# Mutating a minibinder against a LamB/YcsF family protein

The target was a LamB/YcsF family protein from Gammaproteobacteria.

Target sequence: MLKGVMRAVLAYDPSLPLMVMATADPGPFRALAAEMGISIWFETFADRAYDAQGHLVSRRLPNAVHHDEATIVAQAVALARGEALTASGGSALKLPCDTICVHGDNPESVAAVRAIREAFDSLVEA

Starting binder sequence: LRYLFILRPDGSWVLIPVPLPGEEPVPDVETTILYVDDEDEDEPIKLIIYRAGGLRWVEIENSNY

Modelled complex:
Amino acid sequence: MLKGVMRAVLAYDPSLPLMVMATADPGPFRALAAEMGISIWFETFADRAYDAQGHLVSRRLPNAVHHDEATIVAQAVALARGEALTASGGSALKLPCDTICVHGDNPESVAAVRAIREAFDSLVEA
Amino acid sequence: LRYLFILRPDGSWVLIPVPLPGEEPVPDVETTILYVDDEDEDEPIKLIIYRAGGLRWVEIENSNY
Repeated sequence: MLKGVMRAVLAYDPSLPLMVMATADPGPFRALAAEMGISIWFETFADRAYDAQGHLVSRRLPNAVHHDEATIVAQAVALARGEALTASGGSALKLPCDTICVHGDNPESVAAVRAIREAFDSLVEA
Repeated sequence: LRYLFILRPDGSWVLIPVPLPGEEPVPDVETTILYVDDEDEDEPIKLIIYRAGGLRWVEIENSNY
């Protein structure tokens, strides 16, 4: 399945990066992408909980979605800086990160996006 | 909407608001749909090619974010 998607993207336009969910062990995926000649972007989520293995916590479980602005912003900043997140259960987790997603249909989500924007502008200045 | 922060080659982050499936289109976000047949799947895999903010990228359509 994944190779078939990669071939289709390459046939359409070999310059297009394919966005895929970030994984805690990206080496094998990076090796495959390099072999096939495709660019990839690892997608992460600032507003979702991760388990210790680097997978998103199922939405069927409690606390799968972060609702606290400070938590969302801290996770986004950690992802952007390549720092460890706190996984569900308290362990440290590092993920490769090229994009960061925040779902936002309400004022709290909009506030988190603005706070992340401001924080990221400071990273560039530093 | 979902809000994507995308890392540019210069190290800066660009913010792009992108519609969720079923939402109204965002005027500055263009999409192209590509279907890929996979013998292991009952339905074709849907790819979405986005063009926004001077960037282009491809996603596999996913409703379980």

All structures and outcomes below came from computed predictions, not from measurements of binding.

## 1. F5Y

The binder mutation F5Y was predicted to bind far worse. F5, in strand 1, had made a backbone hydrogen bond with target I100 and packed against target V113, I116, R117 and F120. An added hydroxyl may be costly in such a largely nonpolar pocket, but the candidate could not be placed reliably, so the cause remained uncertain.

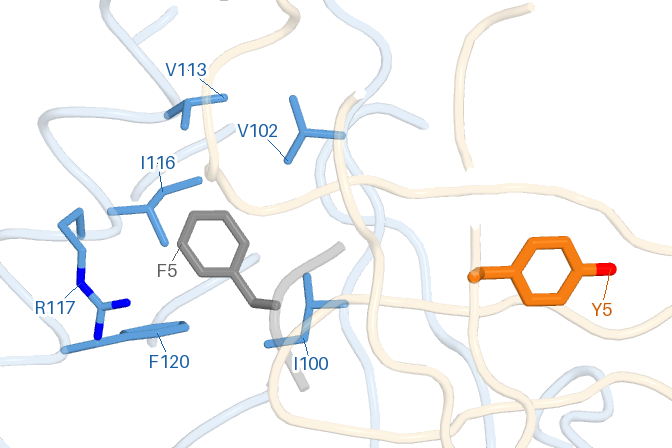
F5Y overlaid on the parent's pose near target I100, V113, I116 and F120, with the old side chain gray, the new one orange and target residues blue. These views use one predicted model apiece and draw its polar contacts as dashes; a bond that most other predictions lack is treated as absent in the text.

## 2. W13Y, D38V and I45M

Together, W13Y, D38V and I45M ranked far worse. In strand 2, tyrosine hydrogen-bonded to target R117 and D121 but lost tryptophan's packing against target A80, D98, T99 and I100. The binder shifted, its loop residue 38 moved from target M1 to M21, and its residue 45, in strand 4, lost target V5. The smaller ring plausibly contributed, although its effect was not isolated.

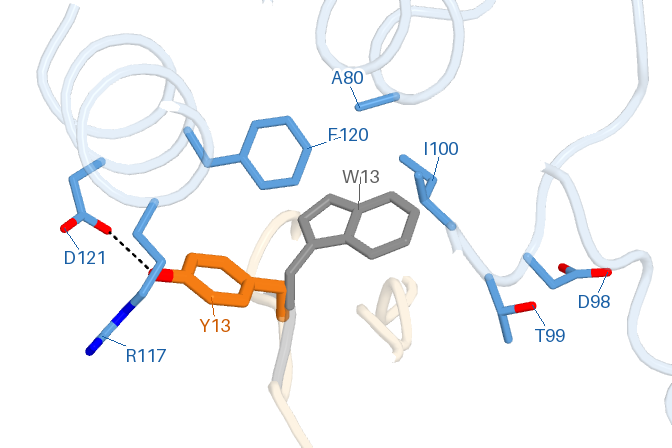
W13Y with target A80, D98, T99, I100, R117, F120 and D121.

## 3. L7Y, L47A and R56K

Combining L7Y, L47A and R56K was computed to be highly unfavorable. Binder L7 in strand 1 had paired its backbone with target D98, L47 in strand 4 had touched target V5, and R56 in strand 5 had rested on target L16. No dependable model of the complex emerged to show which change mattered.

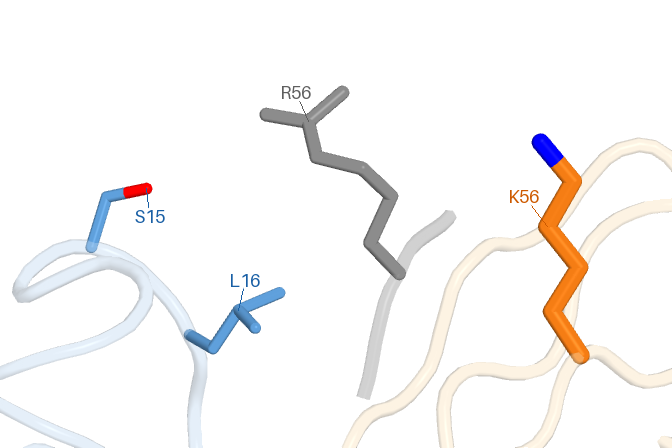
R56K overlaid on the parent's pose, beside target S15 and L16.

## 4. D38F

D38F was predicted to be harmless but no improvement, so the starting design remained the parent sequence. The loop aspartate had touched target M1, and phenylalanine also reached G4 and V5. Covering more of this helix brought no evident benefit.

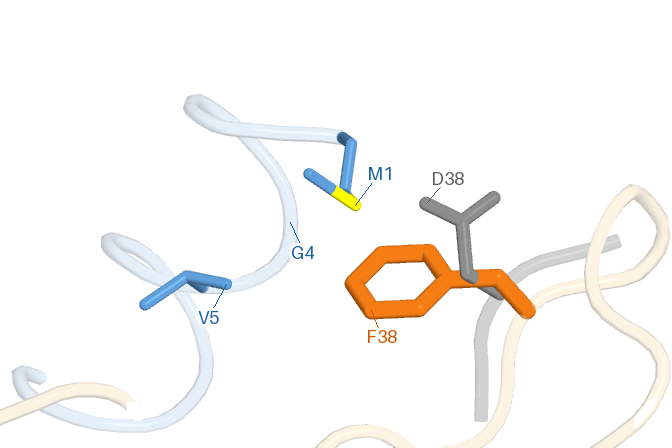
D38F with target M1, G4 and V5.

## 5. N64Y

The N64Y candidate was predicted to bind better and became the parent sequence. Asparagine, in the binder's terminal loop, had only grazed target R48. Tyrosine packed against target R59 and H103 and hydrogen-bonded to D105. A broad ring with a polar tip probably suited this patch because it could both cover side chains and bond to them.

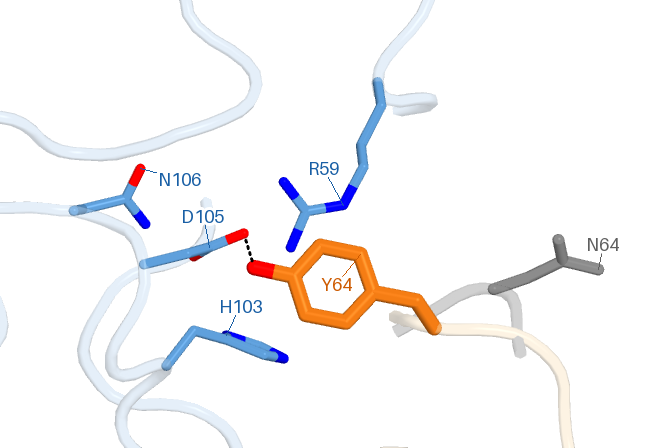
N64Y among target R59, H103, D105 and N106.

## 6. V36Y, D38Y and Y65S

V36Y, D38Y and Y65S were jointly expected to hurt greatly. The binder's terminal Y65 had packed against target M21, F45 and L56, with backbone hydrogen bonds to R48 and R59; serine kept no lasting contact. In a shifted pose, binder residue 36 in strand 3 traded target A8 for L2 and V5, while residue 38 left target M1 for V20, M21 and E43. Either the added bulk or the released tail could have been responsible.

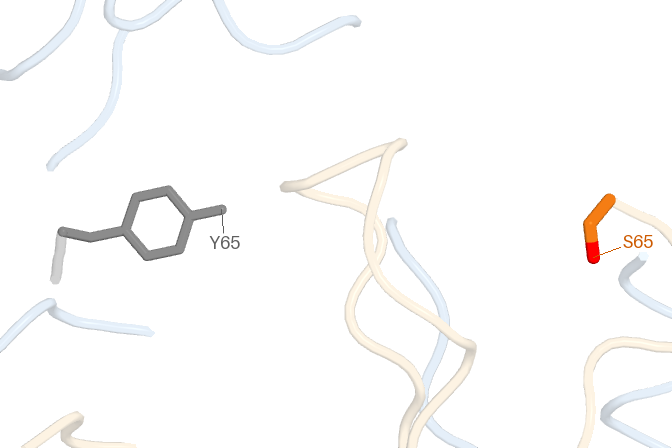
Y65S with the parent overlaid on the new pose and no target residue near enough to draw.

## 7. F5W

F5W ranked about level with the parent sequence and was not kept. Tryptophan preserved the backbone bond to target I100 and added packing against I100 and V102, while giving up R117. The pocket apparently had room for a larger ring without rewarding it.

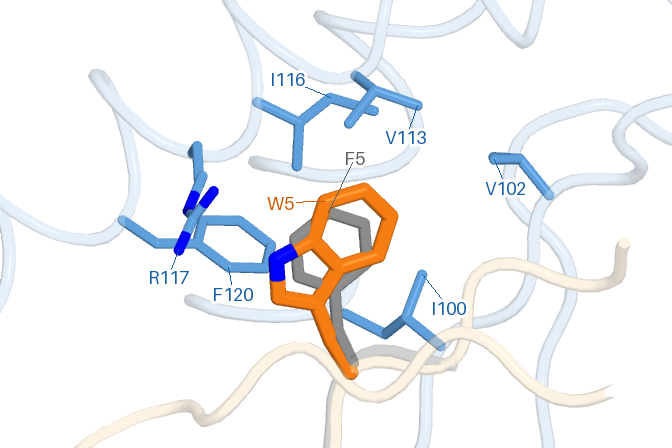
F5W with target I100, V102, V113, I116, R117 and F120.

## 8. V14D, E41P and Y65N

The candidate carrying V14D, E41P and Y65N was predicted to bind much worse. Binder residue 14 only brushed target R117 before and after. The pose moved, loop residue 41 of the binder lost target M1, and its N65 found no stable partner. Aspartate is a poor strand former and proline restricts the backbone, so a disturbed binder fold was one possible cause.

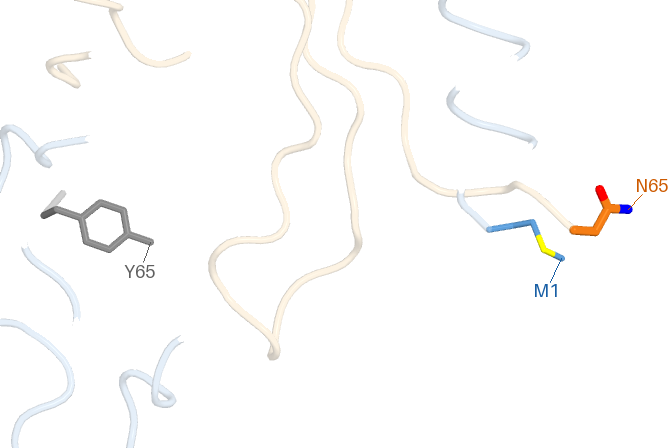
Y65N near target M1, with the parent overlaid on the new pose.

## 9. R56P

R56P was computed to be neutral and was not adopted. In this parent, arginine formed a salt bridge with target D13, hydrogen-bonded to S15 and lay against L16. Proline retained only the L16 contact, suggesting that the polar bonds added little, perhaps because water competes for them.

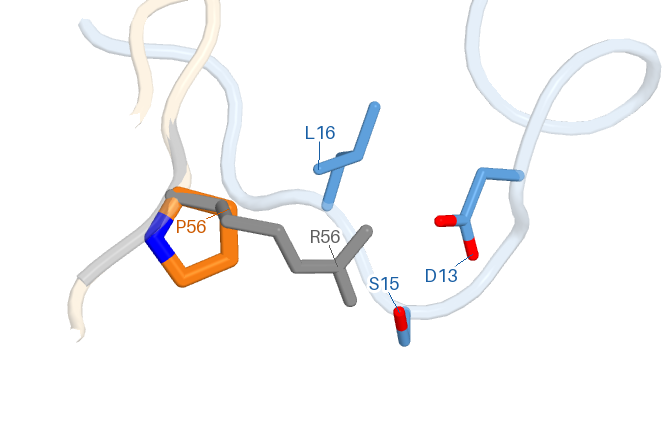
R56P beside target D13, S15 and L16.

## 10. Y3F, L20G and E61D

Y3F, L20G and E61D together ranked about the same, leaving the parent sequence in place. In strand 1, phenylalanine kept the backbone bond to target V102 and the packing against G104 and V113, so the tyrosine hydroxyl seemed dispensable. Binder loop positions 20 and 61 had no persistent target contact in either form.

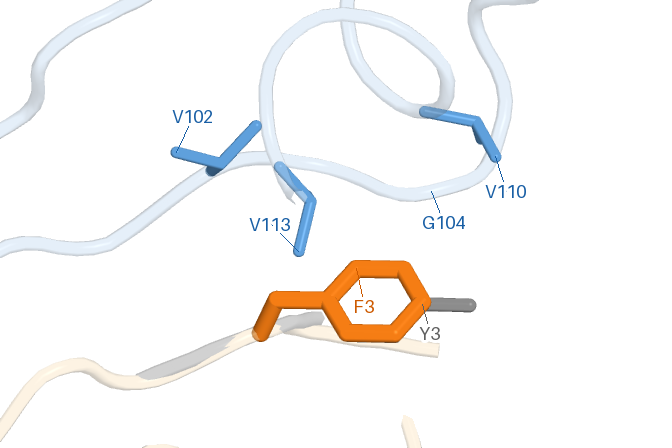
Y3F with target V102, G104, V110 and V113.

## 11. L1H

L1H was predicted to be very harmful. The binder's first residue kept its backbone bond to target G104, yet the pose changed: binder R2 lost its salt bridge to target E43, and binder L34 left target Y12. The local contacts did not explain why the more polar histidine had this effect.

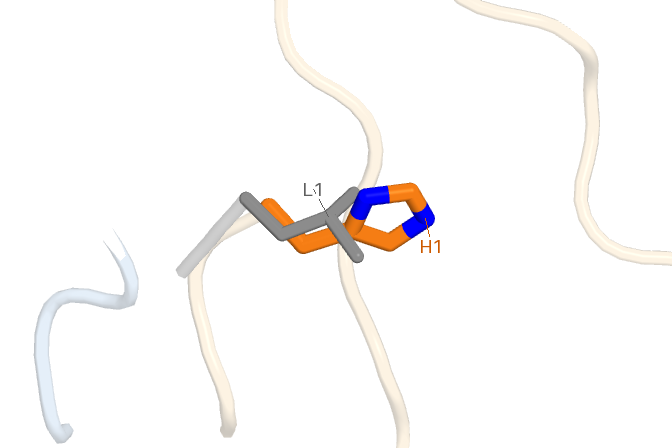
L1H, with no target residue close enough to show.

## 12. R56W

R56W was expected neither to help nor to hurt, and was set aside. Tryptophan lay against target D13 and L16 without arginine's salt bridge or its hydrogen bond to target S15. As with proline, contact with target L16 appeared sufficient.

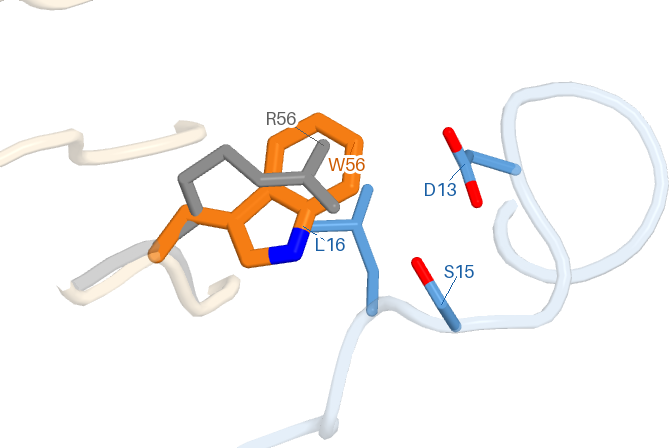
R56W beside target D13, S15 and L16.

## 13. F5Y

F5Y, now made alongside binder Y64, ranked about even with the parent sequence and was not retained. Tyrosine stayed in the pocket and hydrogen-bonded to the backbone of target V113, which may have offset the cost of burying its hydroxyl. The contrast with candidate 1 showed that a mutation's predicted effect need not transfer between parents.

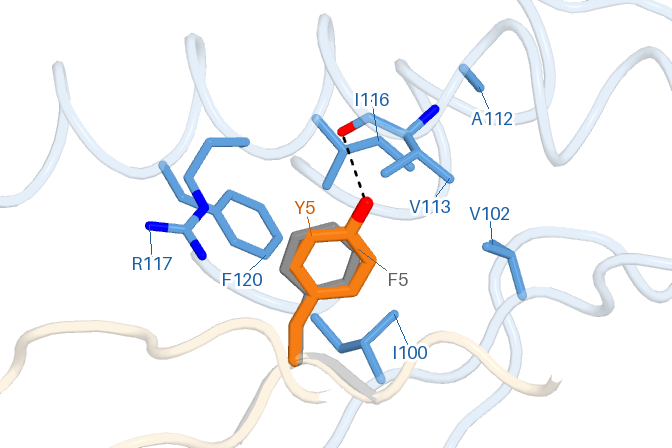
F5Y among target I100, V102, A112, V113, I116, R117 and F120.

## 14. I45L

With I45L, the binder was predicted to bind far worse. Isoleucine had touched target M1 and V5, whereas leucine reached only M1. The pose shifted, and binder V36 lost target A8. Since the two side chains are isomers, shape was the likely issue: isoleucine's β-branch favors strands and may have fitted this helix more closely.

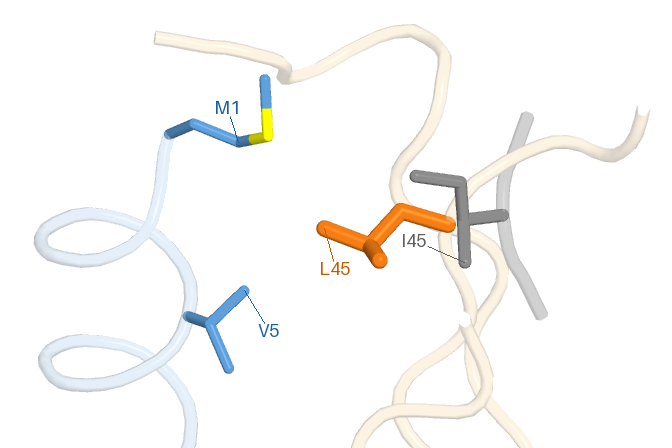
I45L near target M1 and V5, with the parent overlaid on the new pose.

## 15. D38I, W57M and Y64Q

The set D38I, W57M and Y64Q was computed to be unfavorable. Glutamine lost tyrosine's contacts with target R59, H103 and D105, making only a backbone hydrogen bond to R48. Binder M57, in strand 5, still touched target M19 and W41, while binder I38 lacked aspartate's hydrogen bond to target M1. Losing the tyrosine was a plausible cause given candidate 5, though the mutations were not separated.

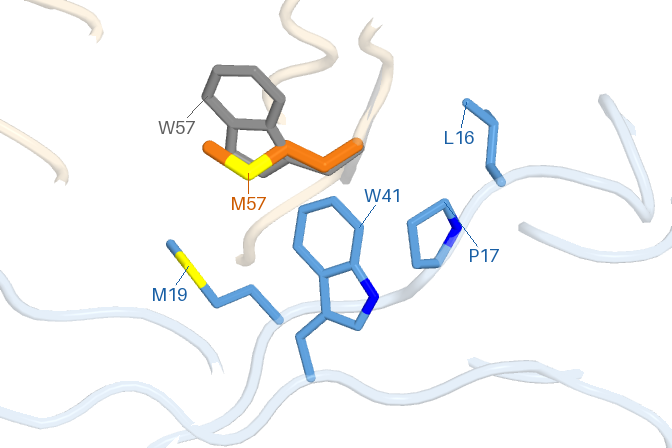
W57M with target L16, P17, M19 and W41.

## 16. F5W, L34I and Y65N

F5W, L34I and Y65N were together predicted to be helpful, and all entered the parent sequence. Binder W5 again added packing against target I100 and V102, and binder I34, in strand 3, kept target Y12. The terminal asparagine lost target L56 but, unlike in candidate 8, held M21, F45 and the backbone bonds to R48 and R59. F5W alone had been neutral, so the gain presumably involved the other mutations or the combination.

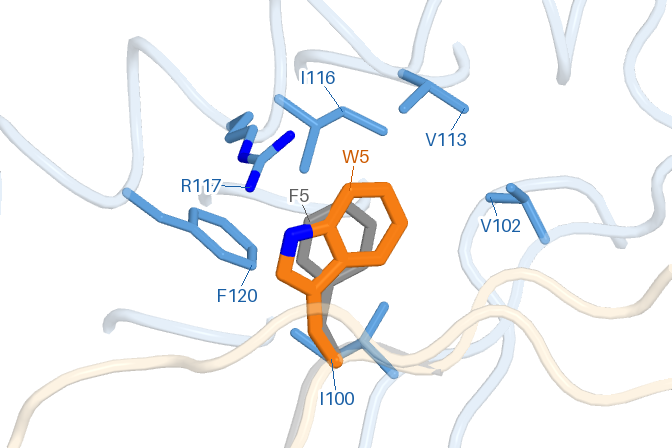
F5W surrounded by target I100, V102, V113, I116, R117 and F120.

## 17. R56I

R56I was predicted to be harmless, without displacing the parent sequence. Isoleucine kept target L16 and dropped the polar bonds to D13 and S15. Elsewhere, binder D38 and D40 gained salt bridges to target R7, while binder L47 and I49 lost some packing, changes that may have balanced out.

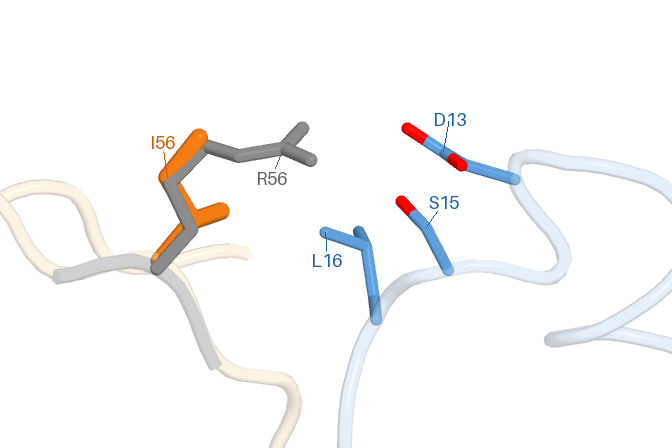
R56I beside target D13, S15 and L16.

## 18. L7Y, G11D and L15A

The combination of L7Y, G11D and L15A ranked far worse, and its placement on the target was unreliable. Binder L7 had bonded to and packed against target D98. In the binder's strand 2, G11 had lacked a steady partner and L15 had touched target R117. Candidate 3 also contained L7Y and fared similarly, which cast suspicion on that mutation without isolating it.

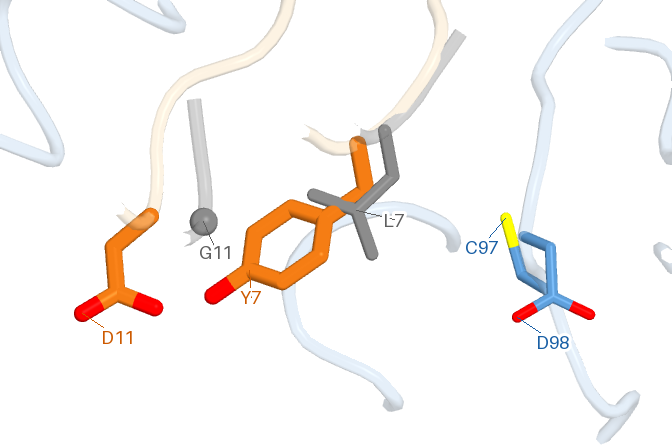
L7Y and G11D near target C97 and D98.

## 19. Y3L

Y3L was predicted to bind better and was carried forward. Leucine kept the backbone bond to target V102 and the packing against V102 and G104, but no longer reached V113. Farther away, binder D38 and D40 formed salt bridges with target R7. A smaller side chain may have let the binder settle more comfortably, although the same bridges had accompanied no gain in candidate 17.

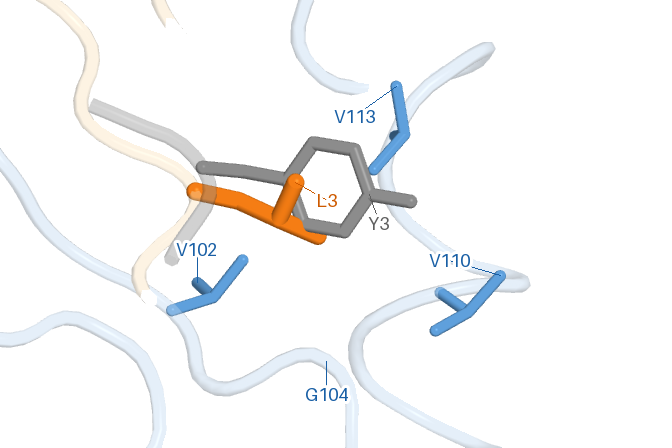
Y3L with target V102, G104, V110 and V113.

## The final design

Candidate 19 was the best overall and ranked far better than the start, with a confidently predicted interface. It carried Y3L, F5W, L34I, N64Y and Y65N.

Final binder sequence: LRLLWILRPDGSWVLIPVPLPGEEPVPDVETTIIYVDDEDEDEPIKLIIYRAGGLRWVEIENSYN

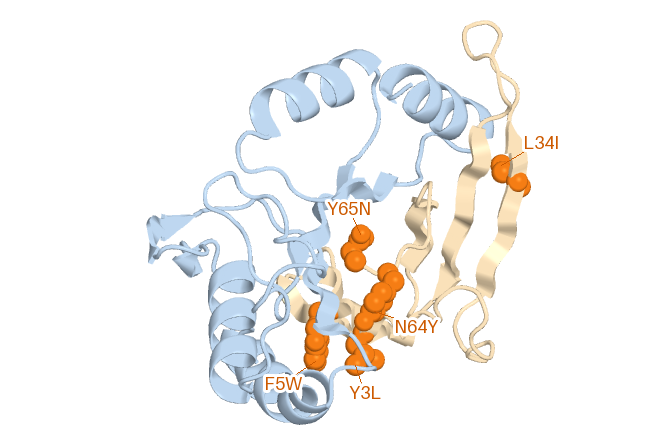
The final complex, with the target pale blue, the binder pale orange and side chains that differ from the start as orange spheres.

## What this target wants from a binder

The predictions favored backbone pairing along two edges: binder residues 1, 3, 5 and 7 with target G104, V102, I100 and D98, and binder V58 with target P17 and M19. Mostly nonpolar side chains surrounded this framework. Leucine was preferred to tyrosine at binder position 3, an aromatic ring at 5 filled the pocket by target I116 and F120, and binder W13 covered the adjoining surface.

Against the target's first helix, the best models placed aliphatic binder residues at 34, 36, 45 and 47, with isoleucine preferred at 45, and an acidic loop near target R7. The binder's tail benefited from tyrosine at 64, facing target R59, H103 and D105. Tyrosine or asparagine could serve at 65 when its backbone stayed bonded to target R48 and R59. Binder position 56 accepted varied side chains that touched target L16.

The predictions argued most directly against histidine at binder position 1 and leucine at 45, while tyrosine at 5 was neutral at best. Tyrosine at 7, 13 or 36, glutamine at 64 and serine at 65 were suspect only as parts of unfavorable combinations. Every candidate whose pose shifted ranked far worse, so the predictions favored refining contacts within the existing arrangement.